The target was a DUF1918 domain-containing protein from Kocuria.

Target sequence (residues cited without a prefix): MTAPSPTTAPARWILGLSRVAPGDRIEVWEHRKLRCTGTVSQVAPHLGVLWLLEDRTGIPRLATLRDHRLRRCPLRPAA

Starting antibody Fv (heavy chain H: and light chain L:, each numbered sequentially): VH: QVQLQQSGPDVVRPGVSVKISCKGSGYIFKYMILHWVKQSHAKSLEWIGVIAVLIDLIKYNQKFKGKAAITVDKSSSTAYLELARLTSEDSAIYYCASDSVFSSREYWGQGTSVTVSS VL: DIVLTQSPATLSVTPGDSVSLSCRASQTVYSNLHWYQQKSHESPRLLIKYASTLMSGIPSRFSGSGSGTDFTLSINSVETEDFGMYFCQQSSGSTITFGAGTKLELK

The two are predicted to dock like this:
């Protein structure tokens, strides 16, 4: 929050999971509310779901294209 | 250590049903995305379907709709594949497989042979 | 369904040879292409996921390359334990599909 990026592209909303891979950084949104941010651990594009590990806790969170809006995290700014 | 232990072989007559089990251990079952795969004697591999256990979200290969039913019993950490109205074309080895959400390893059951004989 | 065409159907080699196995998809699967080994009377074993990521515990003589529709599994200096079937599998489409396999056998 306090380390602004010199250049930040807008986060891209994910419409399908075929270009999502383990290690990708993802935001999980319900309607207009950010529910969690984490790192993808498992992807099932054919089912429209993924597991991510939540940033602070490491807790696995299941996200679906049916129930959530997903987008890629912006690149972290340099300190 | 994650293990997927499948039920033993079945030899059955045409027209009956069989139910194959796949018991998971060494991992929290609700985190599994678990697949069933058929391997016929021609060595071809066919995906039957998948379940995301946490939310009971199931998807089938269209070819197996009406033939296969995937269920889970969360209290026993066991997935099931039921095959209905068996014919000789259903004779195959059936596998369950899943990834671990905490590692990049993939785990396969040992396979269950189903033989349909007249 | 996305069709995966593997070639050749059979490779006959001697230990120490280097080989390449081809998998071609009927439409783009991006990098959602995975390689399995299956020896007689065993379950499939994942070698490479996402086209080029070598799985833990798999010897470094195995490597994968490609994206989109054309993929290659390479084995540098085949060893006797490498003989068996090799399948590609895609997870990009609504239905997971497998190639028919390439048999790697002793010449």
């Amino acid at each position: 929050m306090t380390a602004p990026s010199p250049t930040t592209a807008p986060a891209r909303w994910i419409l399908g999971l075929s270009r999502v891979a383990p290690g990708d950084r993802i935001e999980v949104w319900e309607h207009r509310k950010l529910r969690c941010t984490g790192t993808v651990s498992q992807v099932a594009p054919h089912l429209g779901v993924l597991w991510l590990l939540e940033d602070r806790t490491g807790i696995p969170r299941l996200a679906t294209l049916r129930d959530h809006r997903l987008r890629r995290c912006p690149l972290r700014p340099a300190a | 250590q994650v293990q997927l232990q499948q039920s033993g072989p079945d030899v059955v007559r045409p027209g009956v049903s069989v139910k194959i089990s796949c018991k998971g251990s060494g991992y929290i079952f609700k985190y599994m995305i678990l697949h069933w795969v058929k391997q016929s004697h021609a060595k071809s591999l066919e995906w039957i379907g998948v379940i995301a256990v946490l939310i009971d979200l199931i998807k089938y290969n269209q070819k197996f709709k009406g033939k296969a039913a995937i269920t889970v019993d969360k209290s026993s950490s066991t997935a099931y594949l039921e095959l209905a109205r068996l014919t000789s074309e259903d004779s195959a080895i059936y596998y369950c497989a899943s990834d671990s959400v905490f590692s990049s390893r993939e785990y396969w059951g040992q396979g269950t042979s189903v033989t349909v004989s007249s | 369904d996305i069709v995966l065409t593997q070639s050749p159907a059979t490779l006959s080699v001697t230990p120490g040879d280097s080989v390449s196995l081809s998998c071609r998809a009927s439409q783009t699967v991006y990098s959602n292409l995975h390689w399995y080994q299956q020896k007689s009377h065993e379950s499939p074993r994942l070698l490479i996921k996402y086209a080029s990521t070598l799985m833990s515990g798999i010897p470094s003589r195995f490597s994968g390359s490609g994206s989109g529709t054309d993929f290659t599994l390479s084995i540098n200096s085949v060893e006797t334990e490498d003989f068996g079937m090799y399948f590609c599998q895609q997870s990009s489409g609504s239905t997971i599909t497998f190639g028919a396999g390439t048999k790697l056998e002793l010449k």

All structures and outcomes were computed rather than measured, with each effect reflecting how favorably a predicted interface was rated.

## Round 1: H:50 and H:101

H:V50Q + H:V101E ranked lower than the starting design, which remained the parent sequence. H:Gln50 kept the valine's contact with target Leu47 and added a hydrogen bond to His46. H:Glu101 still bonded to Ser41, but no longer through its backbone, and it placed a charge against Trp51 and Pro60. That nonpolar surface probably suited valine better. Nearby, H:Tyr31 lost contact with Pro60 and H:Ile33 with Trp51.

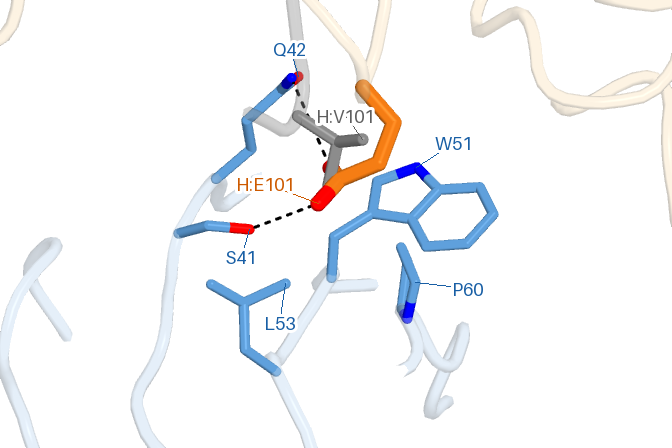
H:V101E beside Ser41, Trp51 and Pro60, with the old side chain gray, the new one orange and target residues blue. Each close-up shows one of several predicted models, with close polar atoms joined by dashes; only those that persist from model to model count as bonds in the text.

## Round 2: H:50 and CDR-L3

H:V50I + L:S92R + L:S94T + L:I96Y left the ranking essentially unchanged and was not kept. The longer H:Ile50 reached His46 as well as Leu47, and L:Tyr96 formed a hydrogen bond to His46. L:Arg92, however, gave up the serine's hydrogen bonds to target Ser18, while L:Thr94 stayed at the margin. The new and lost contacts may have offset one another.

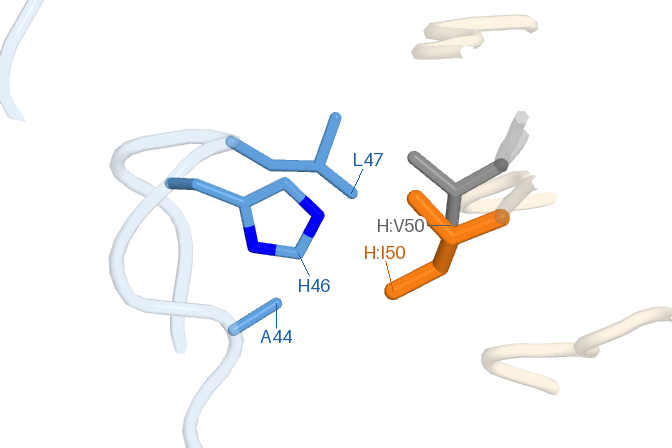
H:V50I with target Ala44, His46 and Leu47.

## Round 3: CDR-H1, H:59 and L:92

H:I33H + H:H35I + H:K59N + L:S92Y produced a large predicted loss. The antibody could not be placed reliably, so its new contacts were unknown. In the parent sequence, H:Ile33 lay against Ala44 and Trp51, H:His35 and H:Lys59 engaged His46, and L:Ser92 bonded to Ser18. Disturbing all these sites together may have left too little to locate the antibody.

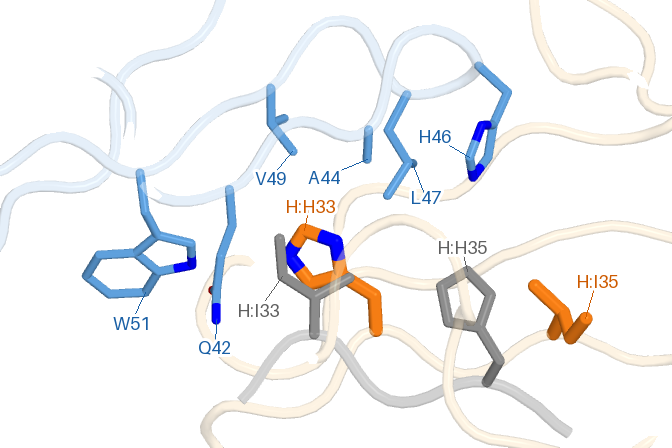
H:I33H + H:H35I near target Ala44, His46 and Trp51.

## Round 4: H:33 and L:30

H:I33F + L:Y30W gave a predicted gain and became the parent sequence. Where isoleucine had met only Ala44 and Trp51, H:Phe33 also reached Gln42, Val43, Val49, Leu50 and Leu62. A broad, nonpolar ring was a plausible match for this largely hydrophobic face of the target's strands. L:Trp30 rested on Ser18 and Arg19, as tyrosine had.

The gain came despite the loss of hydrogen bonds from H:Lys59 to the His46 backbone and from the L:Ser92 side chain to Ser18. The contacts pointed to phenylalanine as the likelier cause, although neither change was tested alone.

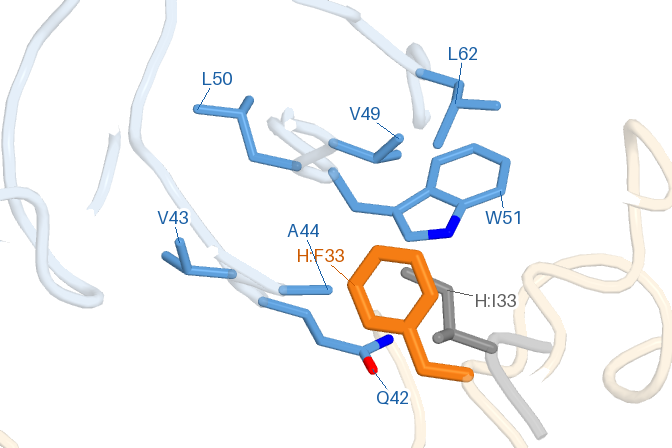
H:I33F among target Gln42, Val43, Ala44, Val49, Leu50, Trp51 and Leu62.

## Round 5: H:52 and H:58

With H:A52V + H:I58F, the design ranked lower than the new parent sequence. H:Val52 only grazed Leu47 and Leu62, and H:Phe58 made no lasting target contact. Hydrogen bonds appeared to the backbones of His46 and Val43, but H:Phe33 lost Val43 and Leu50, and H:Tyr31 lost Pro60. The added bulk may have shifted the central packing.

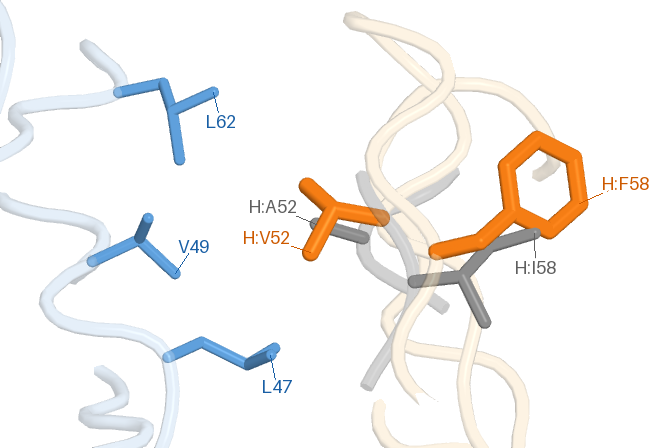
H:A52V + H:I58F with target Leu47, Val49 and Leu62.

## Round 6: H:59 and H:101

A large predicted loss followed H:K59V + H:V101N. H:Val59 touched Leu47, as lysine had. H:Asn101 kept Trp51 but lost Pro60, and its backbone hydrogen bond moved from Ser41 to Gln42. H:Tyr31 also lost Pro60, along with its backbone bond to Trp51. As in round 1, a polar side chain at H:101 seemed a poor partner for these nonpolar rings.

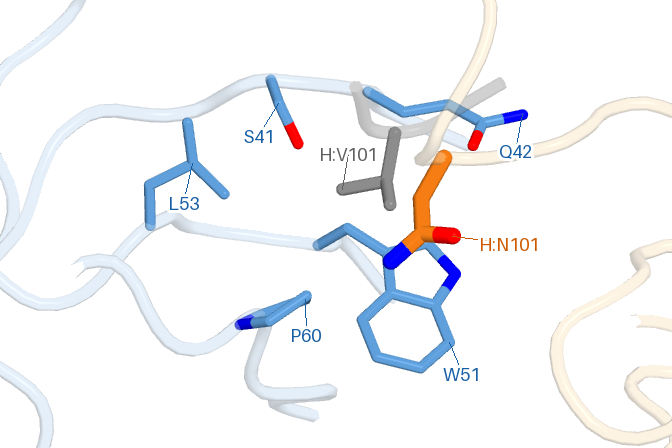
H:V101N near target Ser41, Gln42, Trp51 and Pro60.

## Round 7: H:33 and L:30

H:F33L + L:W30S ranked far lower than the parent sequence. H:Leu33 merely brushed the surface that phenylalanine had covered, suggesting that hydrophobicity was insufficient without the ring's size and shape. L:Ser30 bonded to the Ser18 backbone but gave up the tryptophan's packing on Ser18 and Arg19. The backbone bonds from H:Tyr31 to Trp51 and from L:Ser92 to Ser18 also disappeared.

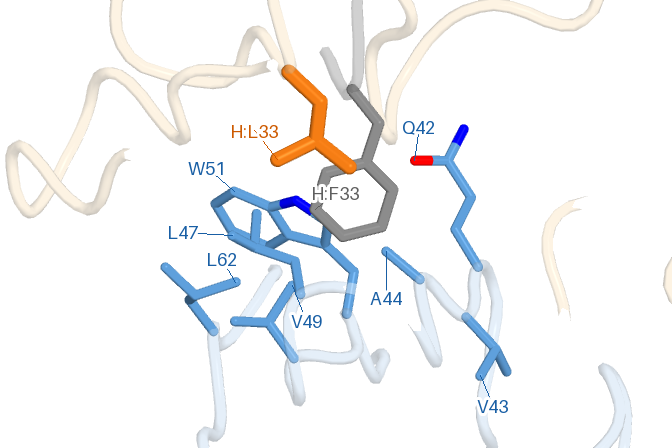
H:F33L with target Ala44, Leu47, Val49 and Trp51.

## Round 8: CDR-H2 and L:96

H:V50H + H:A52R + H:K59R + L:I96F brought a large predicted loss, and no dependable complex emerged. The original heavy-chain residues had clustered around Leu47, with L:Ile96 against His46. Every replacement was larger, so crowding around this short target helix was a possible explanation.

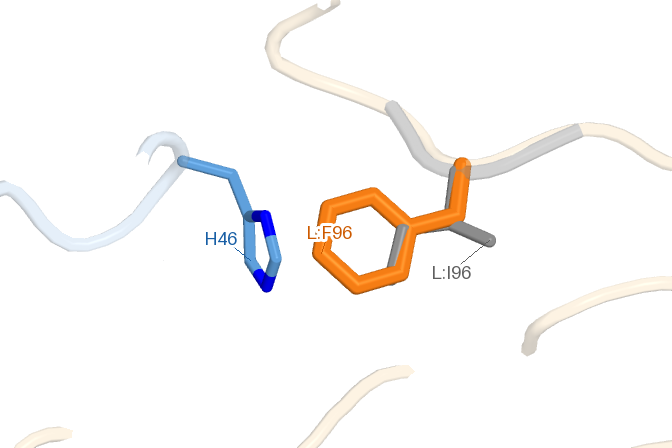
L:I96F beside target His46, with the variant laid onto the parent's pose.

## Round 9: H:52 and L:96

The pair H:A52P + L:I96L ranked far lower. Local contacts gave little reason, since H:Pro52 met Leu47 more fully than alanine had and L:Leu96 still lay against His46. Elsewhere, H:Phe33 lost Val43 and Leu50, and H:Leu54 lost Leu62. New hydrogen bonds to Gln42, Val43 and Ser18 apparently did not compensate for the reduced packing.

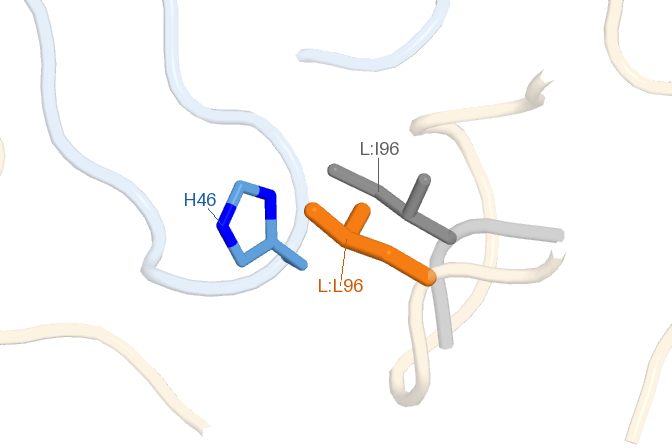
L:I96L beside target His46.

## Round 10: H:35 and H:50

H:H35Q + H:V50I made no appreciable difference to the ranking, and the parent sequence stood. H:Gln35 lost the histidine's faint contact with target His46, while H:Ile50 reached both His46 and Leu47, and H:Phe102 gained Leu53. Together with round 2, this suggested that H:50 could accommodate a slightly larger aliphatic side chain.

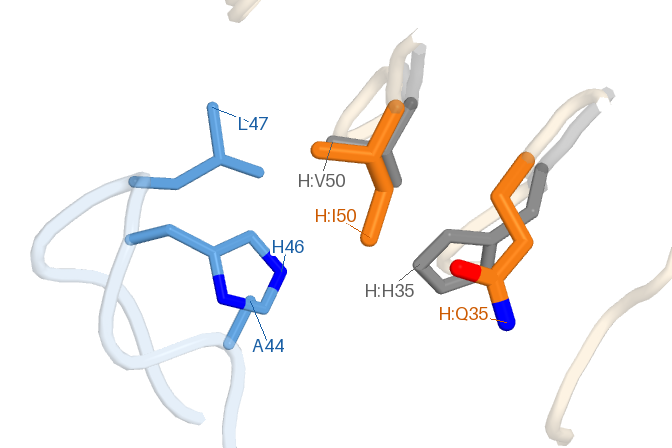
H:H35Q + H:V50I with target Ala44, His46 and Leu47.

## Round 11: CDR-H2, L:50 and L:94

H:L57Q + H:K59R + L:Y50F + L:S94H resulted in a large predicted loss. H:Gln57 and H:Arg59 stayed against Leu47 and added hydrogen bonds to the backbones of Leu47 and His46, respectively. L:Phe50, lacking the tyrosine hydroxyl, kept Pro22 but lost Ala21, and L:His94 remained peripheral. These modest differences did not explain so large a loss.

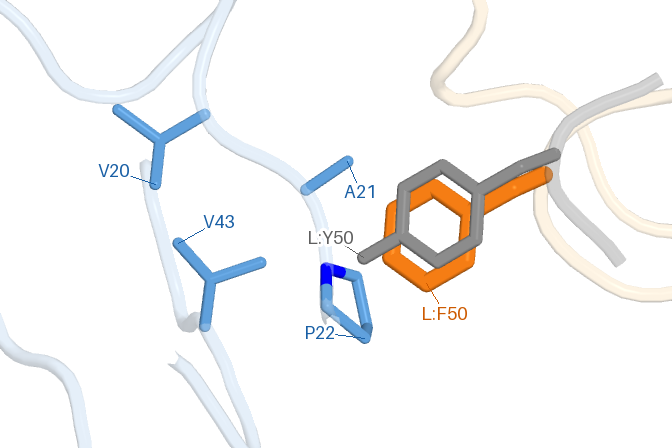
L:Y50F near target Ala21 and Pro22.

## Round 12: H:33 and H:55

After H:F33G + H:I55H, the design ranked far lower and had no trustworthy placement on the target. Glycine removed the entire ring that had covered the strands around Trp51, while histidine put a more polar group where H:Ile55 had met Leu62. Both changes plausibly eroded the same hydrophobic patch.

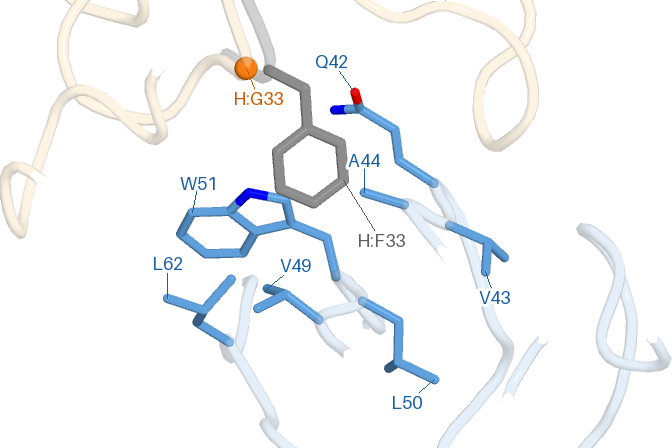
H:F33G laid onto the parent's pose, with target Ala44, Val49, Trp51 and Leu62.

## Round 13: H:54 and L:91

H:L54F + L:S91L ranked about level with the parent sequence and was not carried forward. H:Phe54 lay against Trp51 and Leu62 just as leucine had, suggesting room for an aromatic ring. L:Leu91, like serine, only skimmed Pro45 and His46, and neighboring L:Ser92 lost its backbone bond to Ser18.

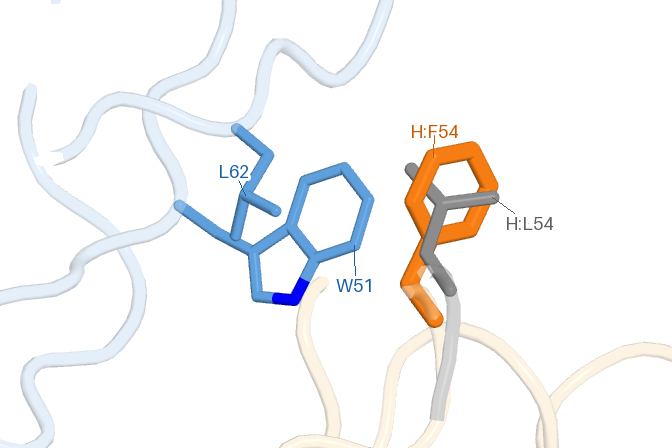
H:L54F with target Trp51 and Leu62.

## Round 14: CDR-H1, H:57 and L:50

H:Y31Q + H:F33V + H:L57I + L:Y50M led to a large predicted loss, with the geometry of the complex left uncertain. The changes stripped aromatic rings from H:31 and H:33, both formerly against Trp51, and from L:50, formerly against Ala21 and Pro22. They also reshaped the H:57 side chain beside Leu47. Lost ring packing was a likely cause, but no single change could be blamed.

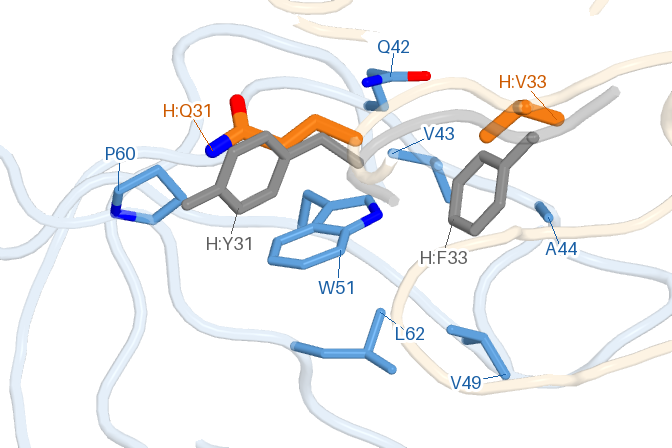
H:Y31Q + H:F33V laid onto the parent's pose, near target Gln42, Trp51 and Pro60.

## Round 15: H:33 and L:92

H:F33Y + L:S92L ranked far lower, and its contacts could not be assigned with confidence. Tyrosine added only a hydroxyl to H:Phe33, but a snug nonpolar site might offer that group neither space nor a bonding partner. Replacing L:Ser92, whose backbone had bonded to Ser18, could also have contributed.

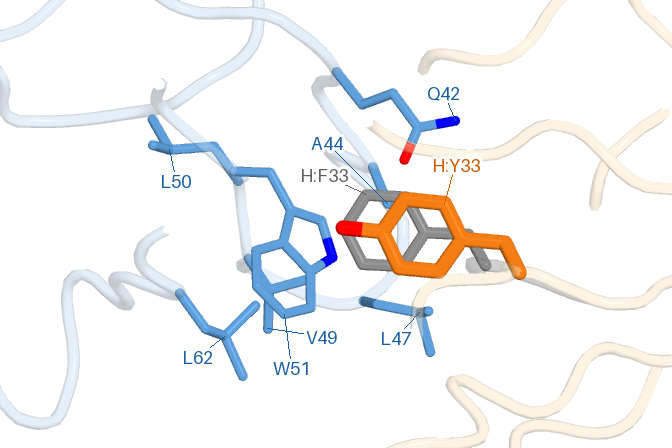
H:F33Y among target Ala44, Val49, Leu50 and Trp51.

## Round 16: H:33, CDR-H2 and L:91

The outcome of H:F33Y + H:I55Q + H:L57F + L:S91H was a large predicted loss, again without a reliable complex. The recurrence of H:Tyr33 strengthened the suspicion about its hydroxyl. Still, the other changes altered residues that had faced Leu62, Leu47 and, loosely, Pro45 and His46, so tyrosine was not isolated as the cause.

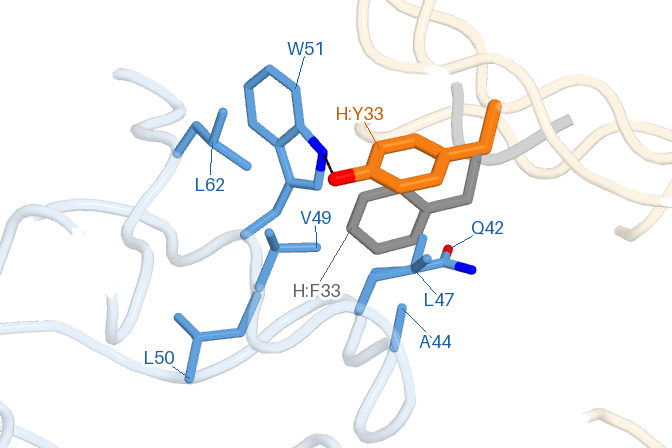
H:F33Y with target Leu47, Val49, Trp51 and Leu62.

## Round 17: H:57 and H:99

H:L57R + H:D99S ranked higher and became the parent sequence. H:Arg57 preserved the leucine's contact with Leu47, added a hydrogen bond to that residue's backbone, and extended to Val49 and Arg66. Its long aliphatic stem and polar tip appeared to suit this border of the hydrophobic patch, despite the nearby positive charge of Arg66. H:Ser99 touched Gln42 more lightly than aspartate had, but removing a negative charge from the interface may also have helped.

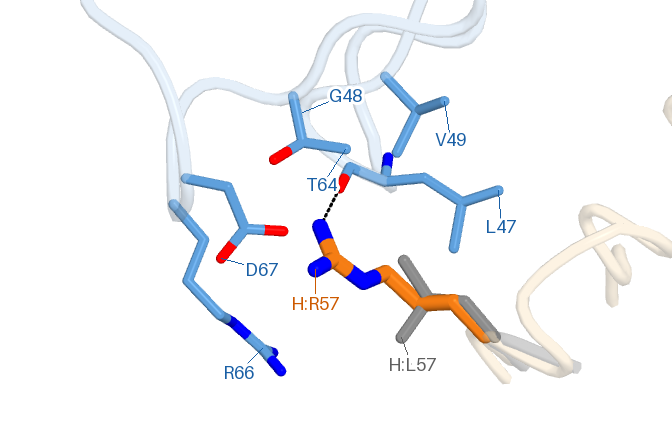
H:L57R near target Leu47, Val49, Arg66 and Asp67.

## Round 18: H:34, H:54 and CDR-H3

H:L34M + H:L54Y + H:S100T + H:V101P yielded a predicted gain and was retained. H:Met34 made no steady contact, H:Tyr54 stayed against Trp51 and Leu62, and H:Thr100 kept the backbone bond to Gln42. H:Pro101 preserved both the valine's backbone bond to Ser41 and its nonpolar contact with Trp51 and Pro60. These unchanged partners did not explain the gain, although proline may have stiffened the loop in a suitable shape.

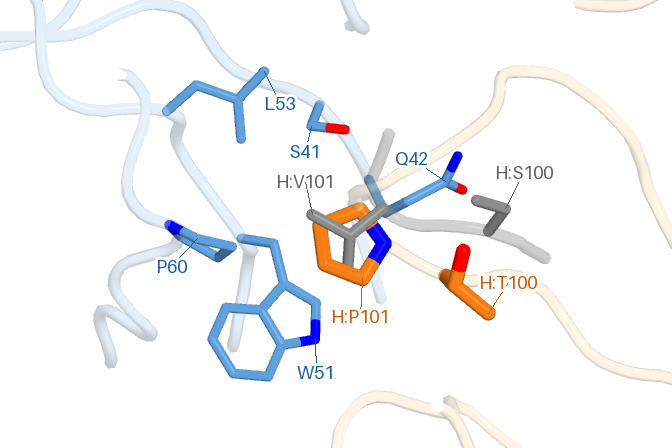
H:S100T + H:V101P with target Ser41, Gln42, Trp51 and Pro60.

## The resulting design

The best design combined the changes of rounds 4, 17 and 18 and ranked far higher than the start. In its confidently predicted interface, H:Arg57 also formed a salt bridge with Asp67, and H:Ser99 a hydrogen bond to Gln42.

Final sequence: VH: QVQLQQSGPDVVRPGVSVKISCKGSGYIFKYMFMHWVKQSHAKSLEWIGVIAVYIDRIKYNQKFKGKAAITVDKSSSTAYLELARLTSEDSAIYYCASSTPFSSREYWGQGTSVTVSS VL: DIVLTQSPATLSVTPGDSVSLSCRASQTVWSNLHWYQQKSHESPRLLIKYASTLMSGIPSRFSGSGSGTDFTLSINSVETEDFGMYFCQQSSGSTITFGAGTKLELK

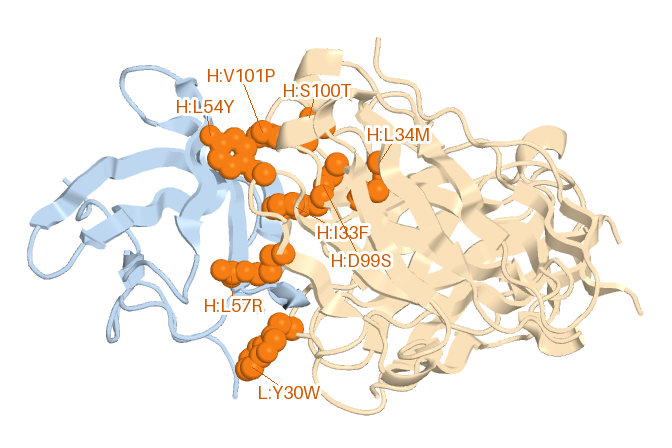
The final complex, with the target pale blue, the antibody pale orange and side chains that differ from the start as orange spheres.

The predictions favored a binder that covered the target's hydrophobic strands around Trp51. Phenylalanine at H:33 was central, supported by tyrosine at H:31, leucine or an aromatic ring at H:54, isoleucine at H:55, and a compact nonpolar residue, valine or proline, at H:101. The CDR-H3 backbone supplied hydrogen bonds to Ser41 and Gln42. Around His46 and Leu47, the favored arrangement was valine or isoleucine at H:50, isoleucine at L:96, and arginine at H:57 reaching toward Asp67. L:Trp30 and L:Tyr50 covered the loop from Ser18 to Pro22.

The predictions disfavored designs with smaller or more polar residues at H:33, even tyrosine, as well as those with polar residues at H:101 or replacements for H:Ala52 or H:Lys59. Because changes always came in combination, these preferences remained inferences. Across the rounds, extra hydrogen bonds did not rescue a design that had given up packing on the Trp51 face.